# Minibinder design against UPF0235 protein Desac_0267

The binder covers a patch of β-strands and adjoining loops on the bacterial UPF0235 protein Desac_0267, where hydrophobic side chains lie beside charged ones. All structures and binding effects described here are computed predictions, not laboratory measurements.

Target sequence: MEWLLPTRTGYFLRIHVVPGAASNQIMGPHGDRLKIRIAAAPEKGAANKELLNYLAKCLGLPKNRLHLKSGAQDRVKVVEVVGLAPEVQERLQALWPSVSS

Starting design, a helical minibinder of 83 residues: SSRAARYLDAVTRKLFAAIEKYGDMPGKRAEERELIFSALKDQLSIIREQLKSGSASDADALAKLDHLNRMLNSMIREAKAEQ

Folding the sequences together gives this model.
């Protein structure tokens, strides 16, 4: 999965955000990114905050484990998830399960 | 060690896919490019640690790893210079 990159301290998520949606929803892989609809006004700060809140909820992690690393002013973003514990990797892969081959 | 070699091949494929993608966008997304190439460099460091405890027959893998690390260093420098 090209949208999930391990690092020395955790993971990067490569994301394409669609703001102004009726509800938060992971739409799936789109190119090398995970496309996510975000229920927040198009204002960049609102969508960024809602994205991090939504991902923290999906992963069952405290929000302080997630950081916006890139794309504060852009729909194309990189989010850091801090921590290498095996359950974190399993939860990240479960955001969009793929057929293993 | 064949496990380290397979992982090294996977990192190689990700690197060249990234080069191809960003080659169509010169001067764009420098912040993201730096992060992606740094993540790949982290993965190489993990592979190197695995090879240090391996056999003397890991020389070809270490040479390939050193080559990829030099490419990544250059790409990270370019991305930083564009920021």
């Amino acid at each position: 999965m090209e949208w999930l990159l391990p690092t020395r301290t955790g993971y990067f998520l490569r994301i394409h955000v669609v703001p102004g949606a009726a509800s938060n929803q992971i739409m799936g892989p789109h190119g090398d990114r995970l496309k996510i609809r975000i229920a927040a006004a198009p204002e960049k700060g609102a969508a960024n905050k809602e994205l991090l809140n939504y991902l923290a909820k999906c992963l069952g992690l405290p929000k302080n484990r997630l950081h916006l690393k890139s794309g504060a002013q852009d729909r194309v973003k990189v989010v850091e998830v801090v921590g290498l514990a095996p359950e974190v990797q399993e939860r990240l892969q479960a955001l969009w399960p793929s057929v293993s081959s | 060690s064949s496990r380290a070699a397979r992982y090294l091949d996977a990192v190689t494929r990700k690197l060249f896919a990234a080069i191809e993608k960003y080659g169509d966008m010169p001067g764009k997304r420098a912040e993201e490019r730096e992060l992606i190439f740094s993540a790949l460099k982290d993965q190489l460091s993990i592979i190197r640690e695995q090879l240090k405890s391996g056999s003397a027959s890991d020389a070809d893998a270490l040479a390939k790893l050193d080559h990829l690390n030099r490419m990544l260093n250059s790409m990270i420098r370019e991305a930083k210079a564009e920021q």

Each mutant is built from and compared with the baseline, the best design up to that point. Swaps always refer to binder residues.

## Helix 2 and neighbouring positions

Glu32Asp with Glu49Gly is predicted to diminish binding greatly. In the baseline, helix 2 uses Glu32 to form salt bridges with target Arg14 and Arg33 and to touch Val78, while Glu49 pairs with target Arg8. The mutant cannot be placed reliably on the target. Aspartate may be too short to reach the arginines, and glycine removes a charge and can loosen a helix, but neither swap is tested alone.

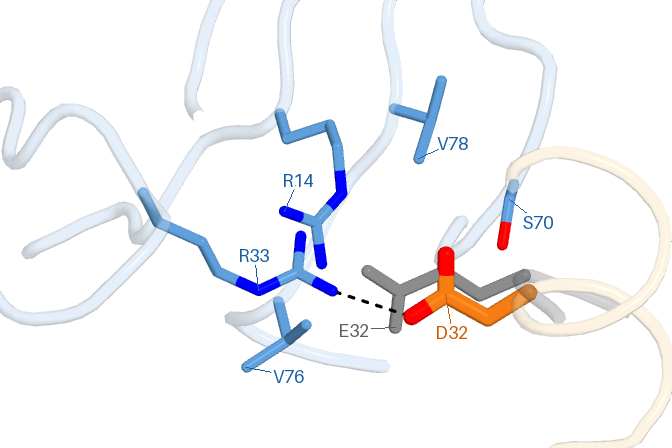
Glu32Asp, with the old side chain in gray, the new one in orange, and target Arg14, Arg33, Ser70, Val76 and Val78 in blue. Here and below, any dashes link polar atoms that lie close in one sampled model; some don't hold up in repeat predictions, and the text doesn't count them.

Met75Gln, on helix 3, is predicted to boost binding. Neither side chain keeps a steady contact with the target, so the contacts do not explain the gain. This mutant becomes the baseline.

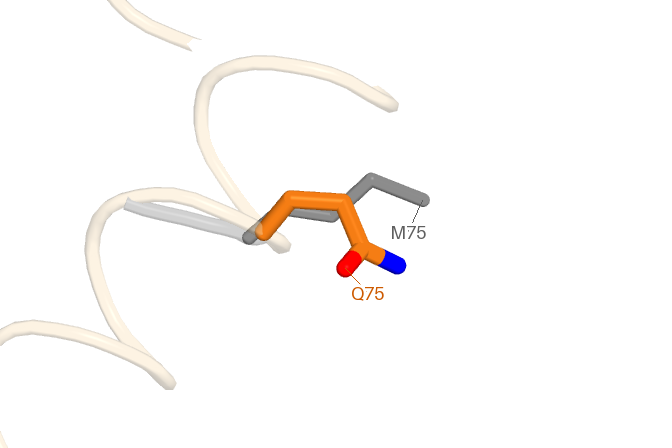
Met75Gln, with no target residue near enough to draw.

Ser45Ala is predicted to be tolerated, with binding about the same. Ser45 of helix 2 hydrogen-bonds to target Arg8 in the starting design but has no lasting contact in the current baseline, and alanine has none either. The hydroxyl appears dispensable, though the baseline keeps it.

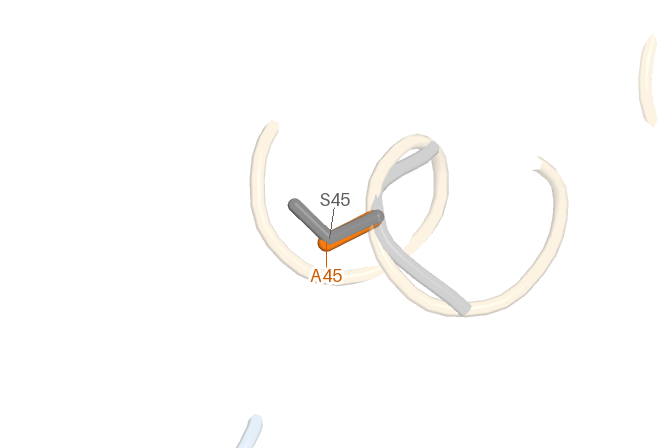
Ser45Ala, with no target residue in drawing range.

## The middle of helix 2

With Leu35Ile, predicted affinity is far lower. Leu35 nestles against target Phe12, Lys69, Ser70 and Val78, whereas the mutant has no dependable bound arrangement. Isoleucine matches leucine in size and hydrophobic character, which suggests that this site is sensitive to where the side chain branches. Leucine stays.

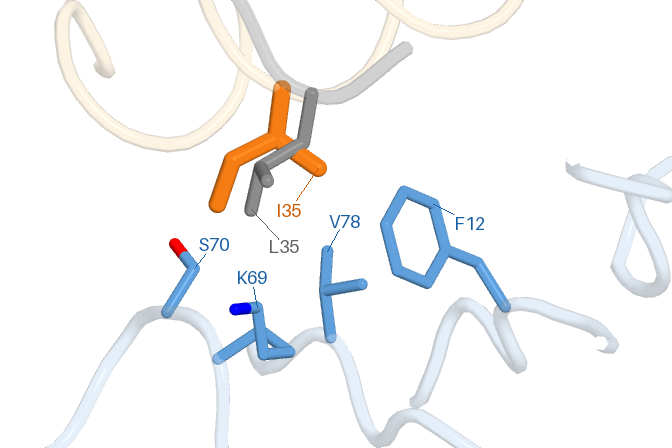
Leu35Ile beside target Phe12, Lys69, Ser70 and Val78.

Ile36Phe leaves predicted binding essentially unchanged. Both side chains rest on target Leu5 and Arg14. Elsewhere, binder Ala39 gains contact with target Leu5, and binder Lys21 is no longer near the like charge of target Arg33. There seems to be room for a ring but no net benefit, and the swap is not kept.

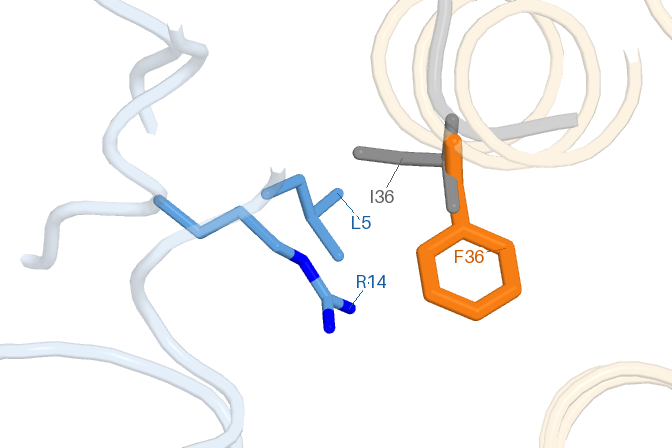
Ile36Phe next to target Leu5 and Arg14.

Combining Leu35Asp and Ile36Tyr is predicted to be severely damaging, and the baseline stands. The original residues cover target Phe12, Lys69, Ser70 and Val78 (Leu35) and target Leu5 and Arg14 (Ile36), while the mutant's placement is uncertain. Burying a carboxylate against Phe12 and Val78 is a plausible cause, although this pair alone cannot separate the swaps.

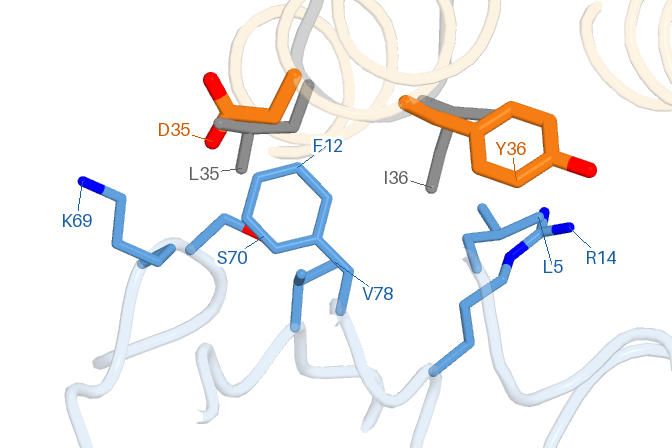
Leu35Asp and Ile36Tyr laid onto the earlier design's pose, with target Leu5, Phe12, Arg14, Lys69, Ser70 and Val78.

For Arg29Glu, predicted binding is weaker. Arg29, earlier in the helix, lies against target Val76 and near the positive charge of target Arg33. Glutamate turns that apparent repulsion into a salt bridge but loses the Val76 contact. The packing of the long arginine may be worth more than the charge pair, and Arg29 is retained.

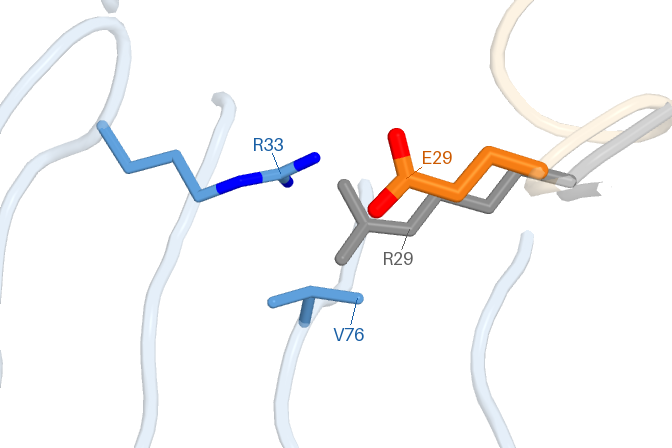
Arg29Glu near target Arg33 and Val76.

Leu35Tyr is predicted to diminish binding sharply and is dropped. Leucine's fit against target Phe12, Lys69, Ser70 and Val78 gives way to a complex that cannot be modelled with confidence. The phenol ring is probably too bulky for a site that seems to need leucine's shape.

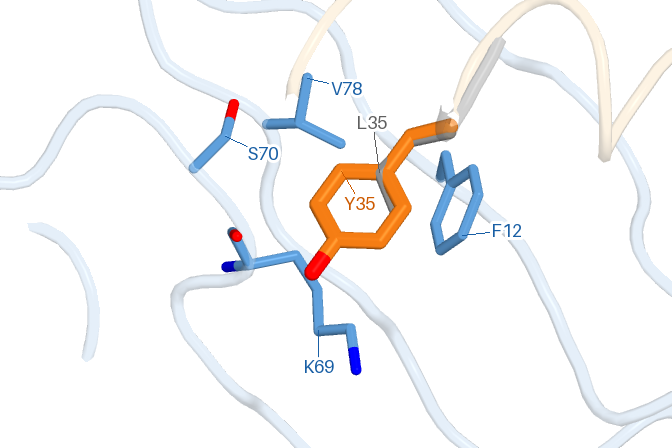
Leu35Tyr superimposed on the earlier design's pose, with target Phe12, Lys69, Ser70 and Val78.

Glu32Ile together with Leu35Tyr gives much lower predicted affinity, and neither is kept. No trustworthy pose emerges. Isoleucine cannot replace the salt bridges from Glu32 to target Arg14 and Arg33, but tyrosine at the Phe12 and Val78 patch already causes a large predicted loss, so the cost of Glu32Ile is unknown.

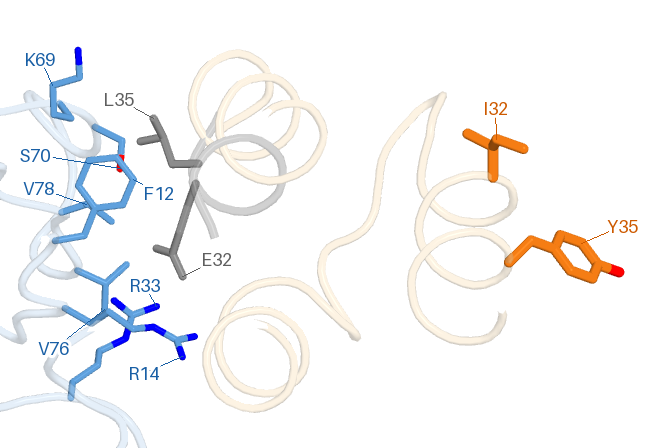
Leu35Tyr and Glu32Ile laid onto the earlier design's pose, among target residues including Phe12, Arg14, Arg33 and Val78.

## Binder loops and the interface margin

Asp24Asn with Ser38Glu is predicted to be tolerated, without a clear gain. Neither loop position 24 nor helix 2 position 38 engages the target steadily, before or after. Binder Asp42 picks up a salt bridge to target Arg8, but the baseline stays as it is.

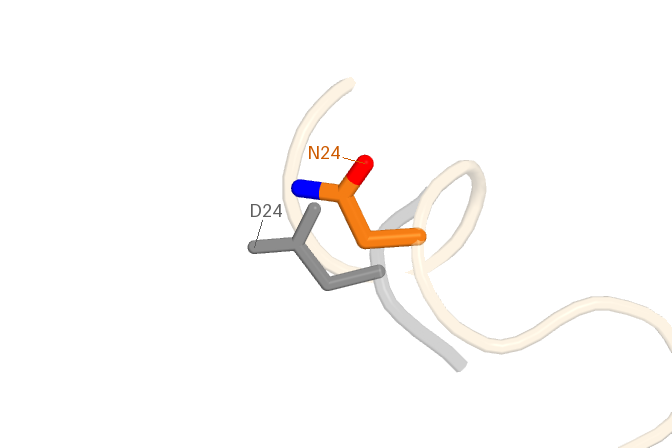
Asp24Asn, with no target residue close enough to show.

Ala56Ile is predicted to be advantageous and is carried forward. This loop position has no steady target contact with either side chain, yet the binder shifts on the target. Binder Ala39 now touches target Leu5, and on helix 3, His67 hydrogen-bonds to the backbone of target Leu4 while Arg70 meets target Glu2. Binder Lys21 loses its salt bridge to target Asp32 and its proximity to Arg33, and binder Tyr22 loses its hydrogen bond to target Arg14. The effect is presumably indirect, perhaps through the way the helices sit together.

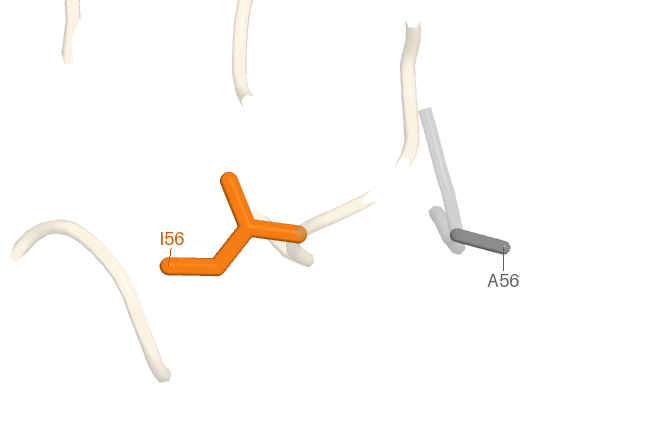
Ala56Ile, with the old binder laid onto the new pose and no target residue near enough to draw.

## Helix 3 and the target's N-terminal region

With Ser74Arg and Gln75Glu, predicted binding is much weaker, so the baseline holds. Ser74 hydrogen-bonds to target Arg14 and Asp32, and Gln75 only grazes Arg14. In the mutant, Arg74 still touches Asp32 and pairs with target Glu2, while Glu75 pairs with Arg14 but sits near the negative Asp32. Binder Arg70 and Met71 lose their packing against Glu2, and Met71 also leaves Arg14. The new salt bridges apparently fail to offset the repulsion and the lost contacts.

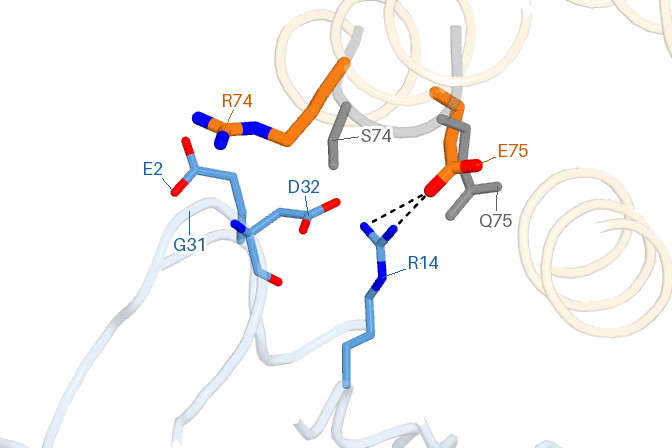
Ser74Arg and Gln75Glu with target Glu2, Arg14, Gly31 and Asp32.

Gln43Phe plus Arg70Thr is predicted to be highly damaging and is set aside. Before and after, position 43 on helix 2 touches target Pro6 and position 70 touches target Glu2, so the contacts leave the loss unexplained. Phenylalanine cannot hydrogen-bond through its side chain, and threonine removes a positive charge beside Glu2. Either could matter.

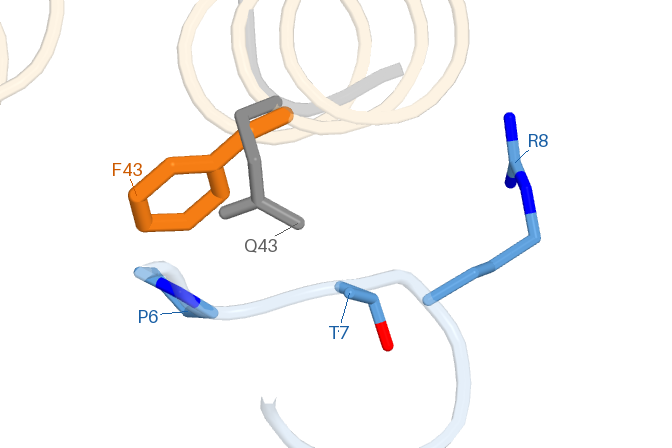
Gln43Phe alongside target Pro6, Thr7 and Arg8.

For Phe16Ala with Ser74Ile, predicted affinity is higher, and both swaps enter the baseline. Position 16 on helix 1 has no steady target contact in either form. Ile74 gives up serine's hydrogen bonds to target Arg14 and Asp32 and lies against Glu2 and Asp32. Packing is lost between binder Arg70 and Glu2, and between binder Met71 and Arg14. Isoleucine may cover the carbon portions of the acidic side chains, or alanine may let the helices settle differently, but the credit cannot be divided.

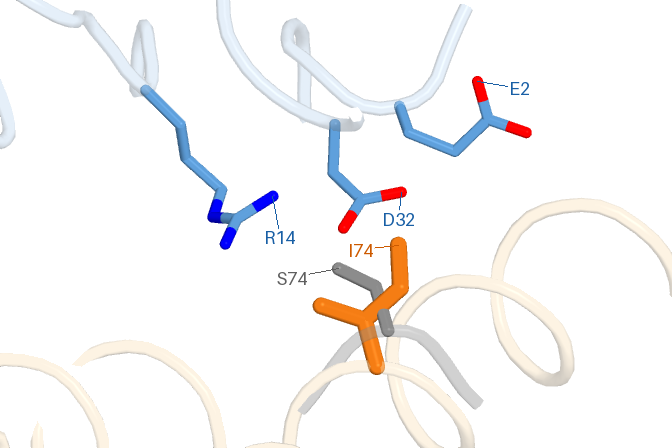
Ser74Ile near target Glu2, Arg14 and Asp32.

## Helix 2 along the target strands

Glu31Asn has little effect on predicted affinity. Glu31 leans on target Ser70, whereas asparagine hydrogen-bonds to the backbone of target Lys69. The exchange looks roughly even, and glutamate remains.

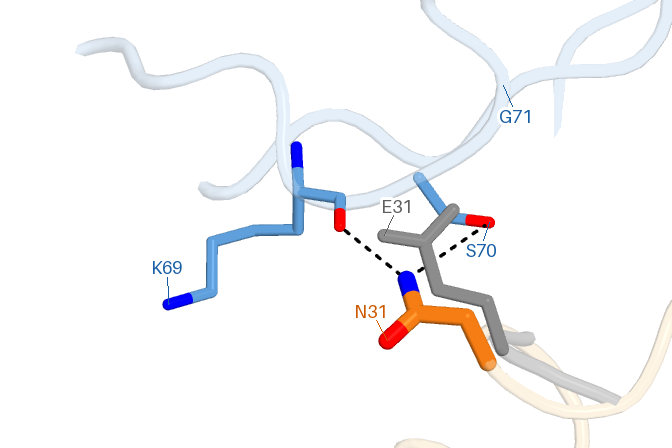
Glu31Asn beside target Lys69, Ser70 and Gly71.

Glu31Asn with Ile36Tyr is predicted to be tolerated, coming out about level with the baseline, and is not adopted. Asn31 again trades target Ser70 for the Lys69 backbone. Ile36 touches only target Leu5 in this baseline, while tyrosine also reaches Phe12, Arg14 and Val78. Binder Arg29 loses contact with target Val76, and binder Gln43 moves its hydrogen bond from the backbone of target Thr7 to that of Pro6. The tolerance of tyrosine here points to Leu35Asp as the likelier problem in the earlier pair, though the baselines differ.

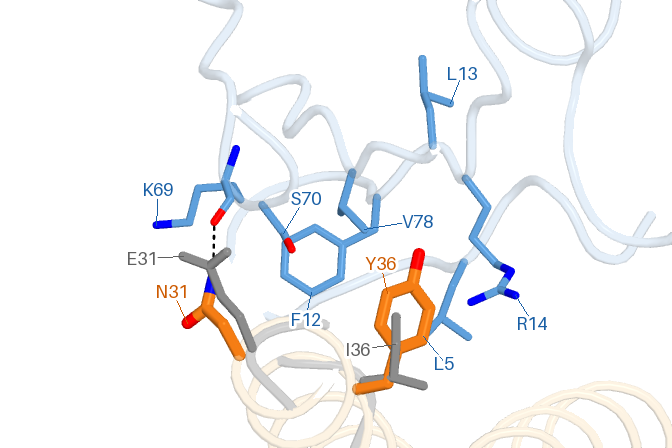
Ile36Tyr and Glu31Asn among target residues including Leu5, Phe12, Arg14, Lys69, Ser70 and Val78.

## The whole interface

The best design overall carries Phe16Ala, Ala56Ile, Ser74Ile and Met75Gln. Its predicted binding is far stronger than that of the start, and its interface is modelled with confidence.

Final sequence: SSRAARYLDAVTRKLAAAIEKYGDMPGKRAEERELIFSALKDQLSIIREQLKSGSISDADALAKLDHLNRMLNIQIREAKAEQ

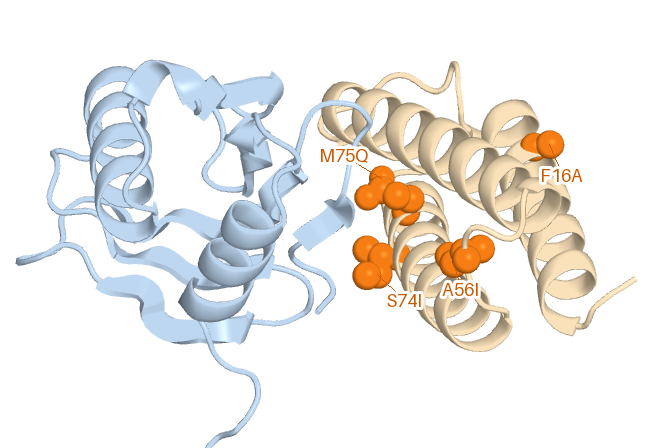
The final complex, with the target in pale blue, the binder in pale orange and the side chains that differ from the start as orange spheres.

The predictions favor a binder whose helix 2 lays hydrophobic side chains across target Leu5 and Phe12. Leucine at binder position 35 is the clearest requirement, supported by Ile36, Ala39 and Leu40, and position 36 also accepts aromatic rings. Around this centre, the favored design places Glu32 by target Arg14 and Arg33, Arg29 by target Val76 and Asp74, Asp42 by target Arg8, and Gln43 by target Pro6 and Thr7. Of these polar residues, only Arg29 is tested alone.

Helix 3 extends the modelled interface. His67 hydrogen-bonds to the target's N-terminal backbone, Met71 and Ile74 add nonpolar packing, and salt bridges join Arg70 to target Glu2, Arg77 to target Asp32, and Glu78 to target Arg14 and Arg33. The predictions also favor Ile56 and Gln75, apparently for indirect reasons.

They disfavor isoleucine, aspartate or tyrosine at position 35 and, on the weaker evidence of paired swaps, replacing Glu32, Gln43 or Arg70. They also argue against gaining a salt bridge at the expense of existing packing, as with Arg29Glu or the Ser74Arg and Gln75Glu pair.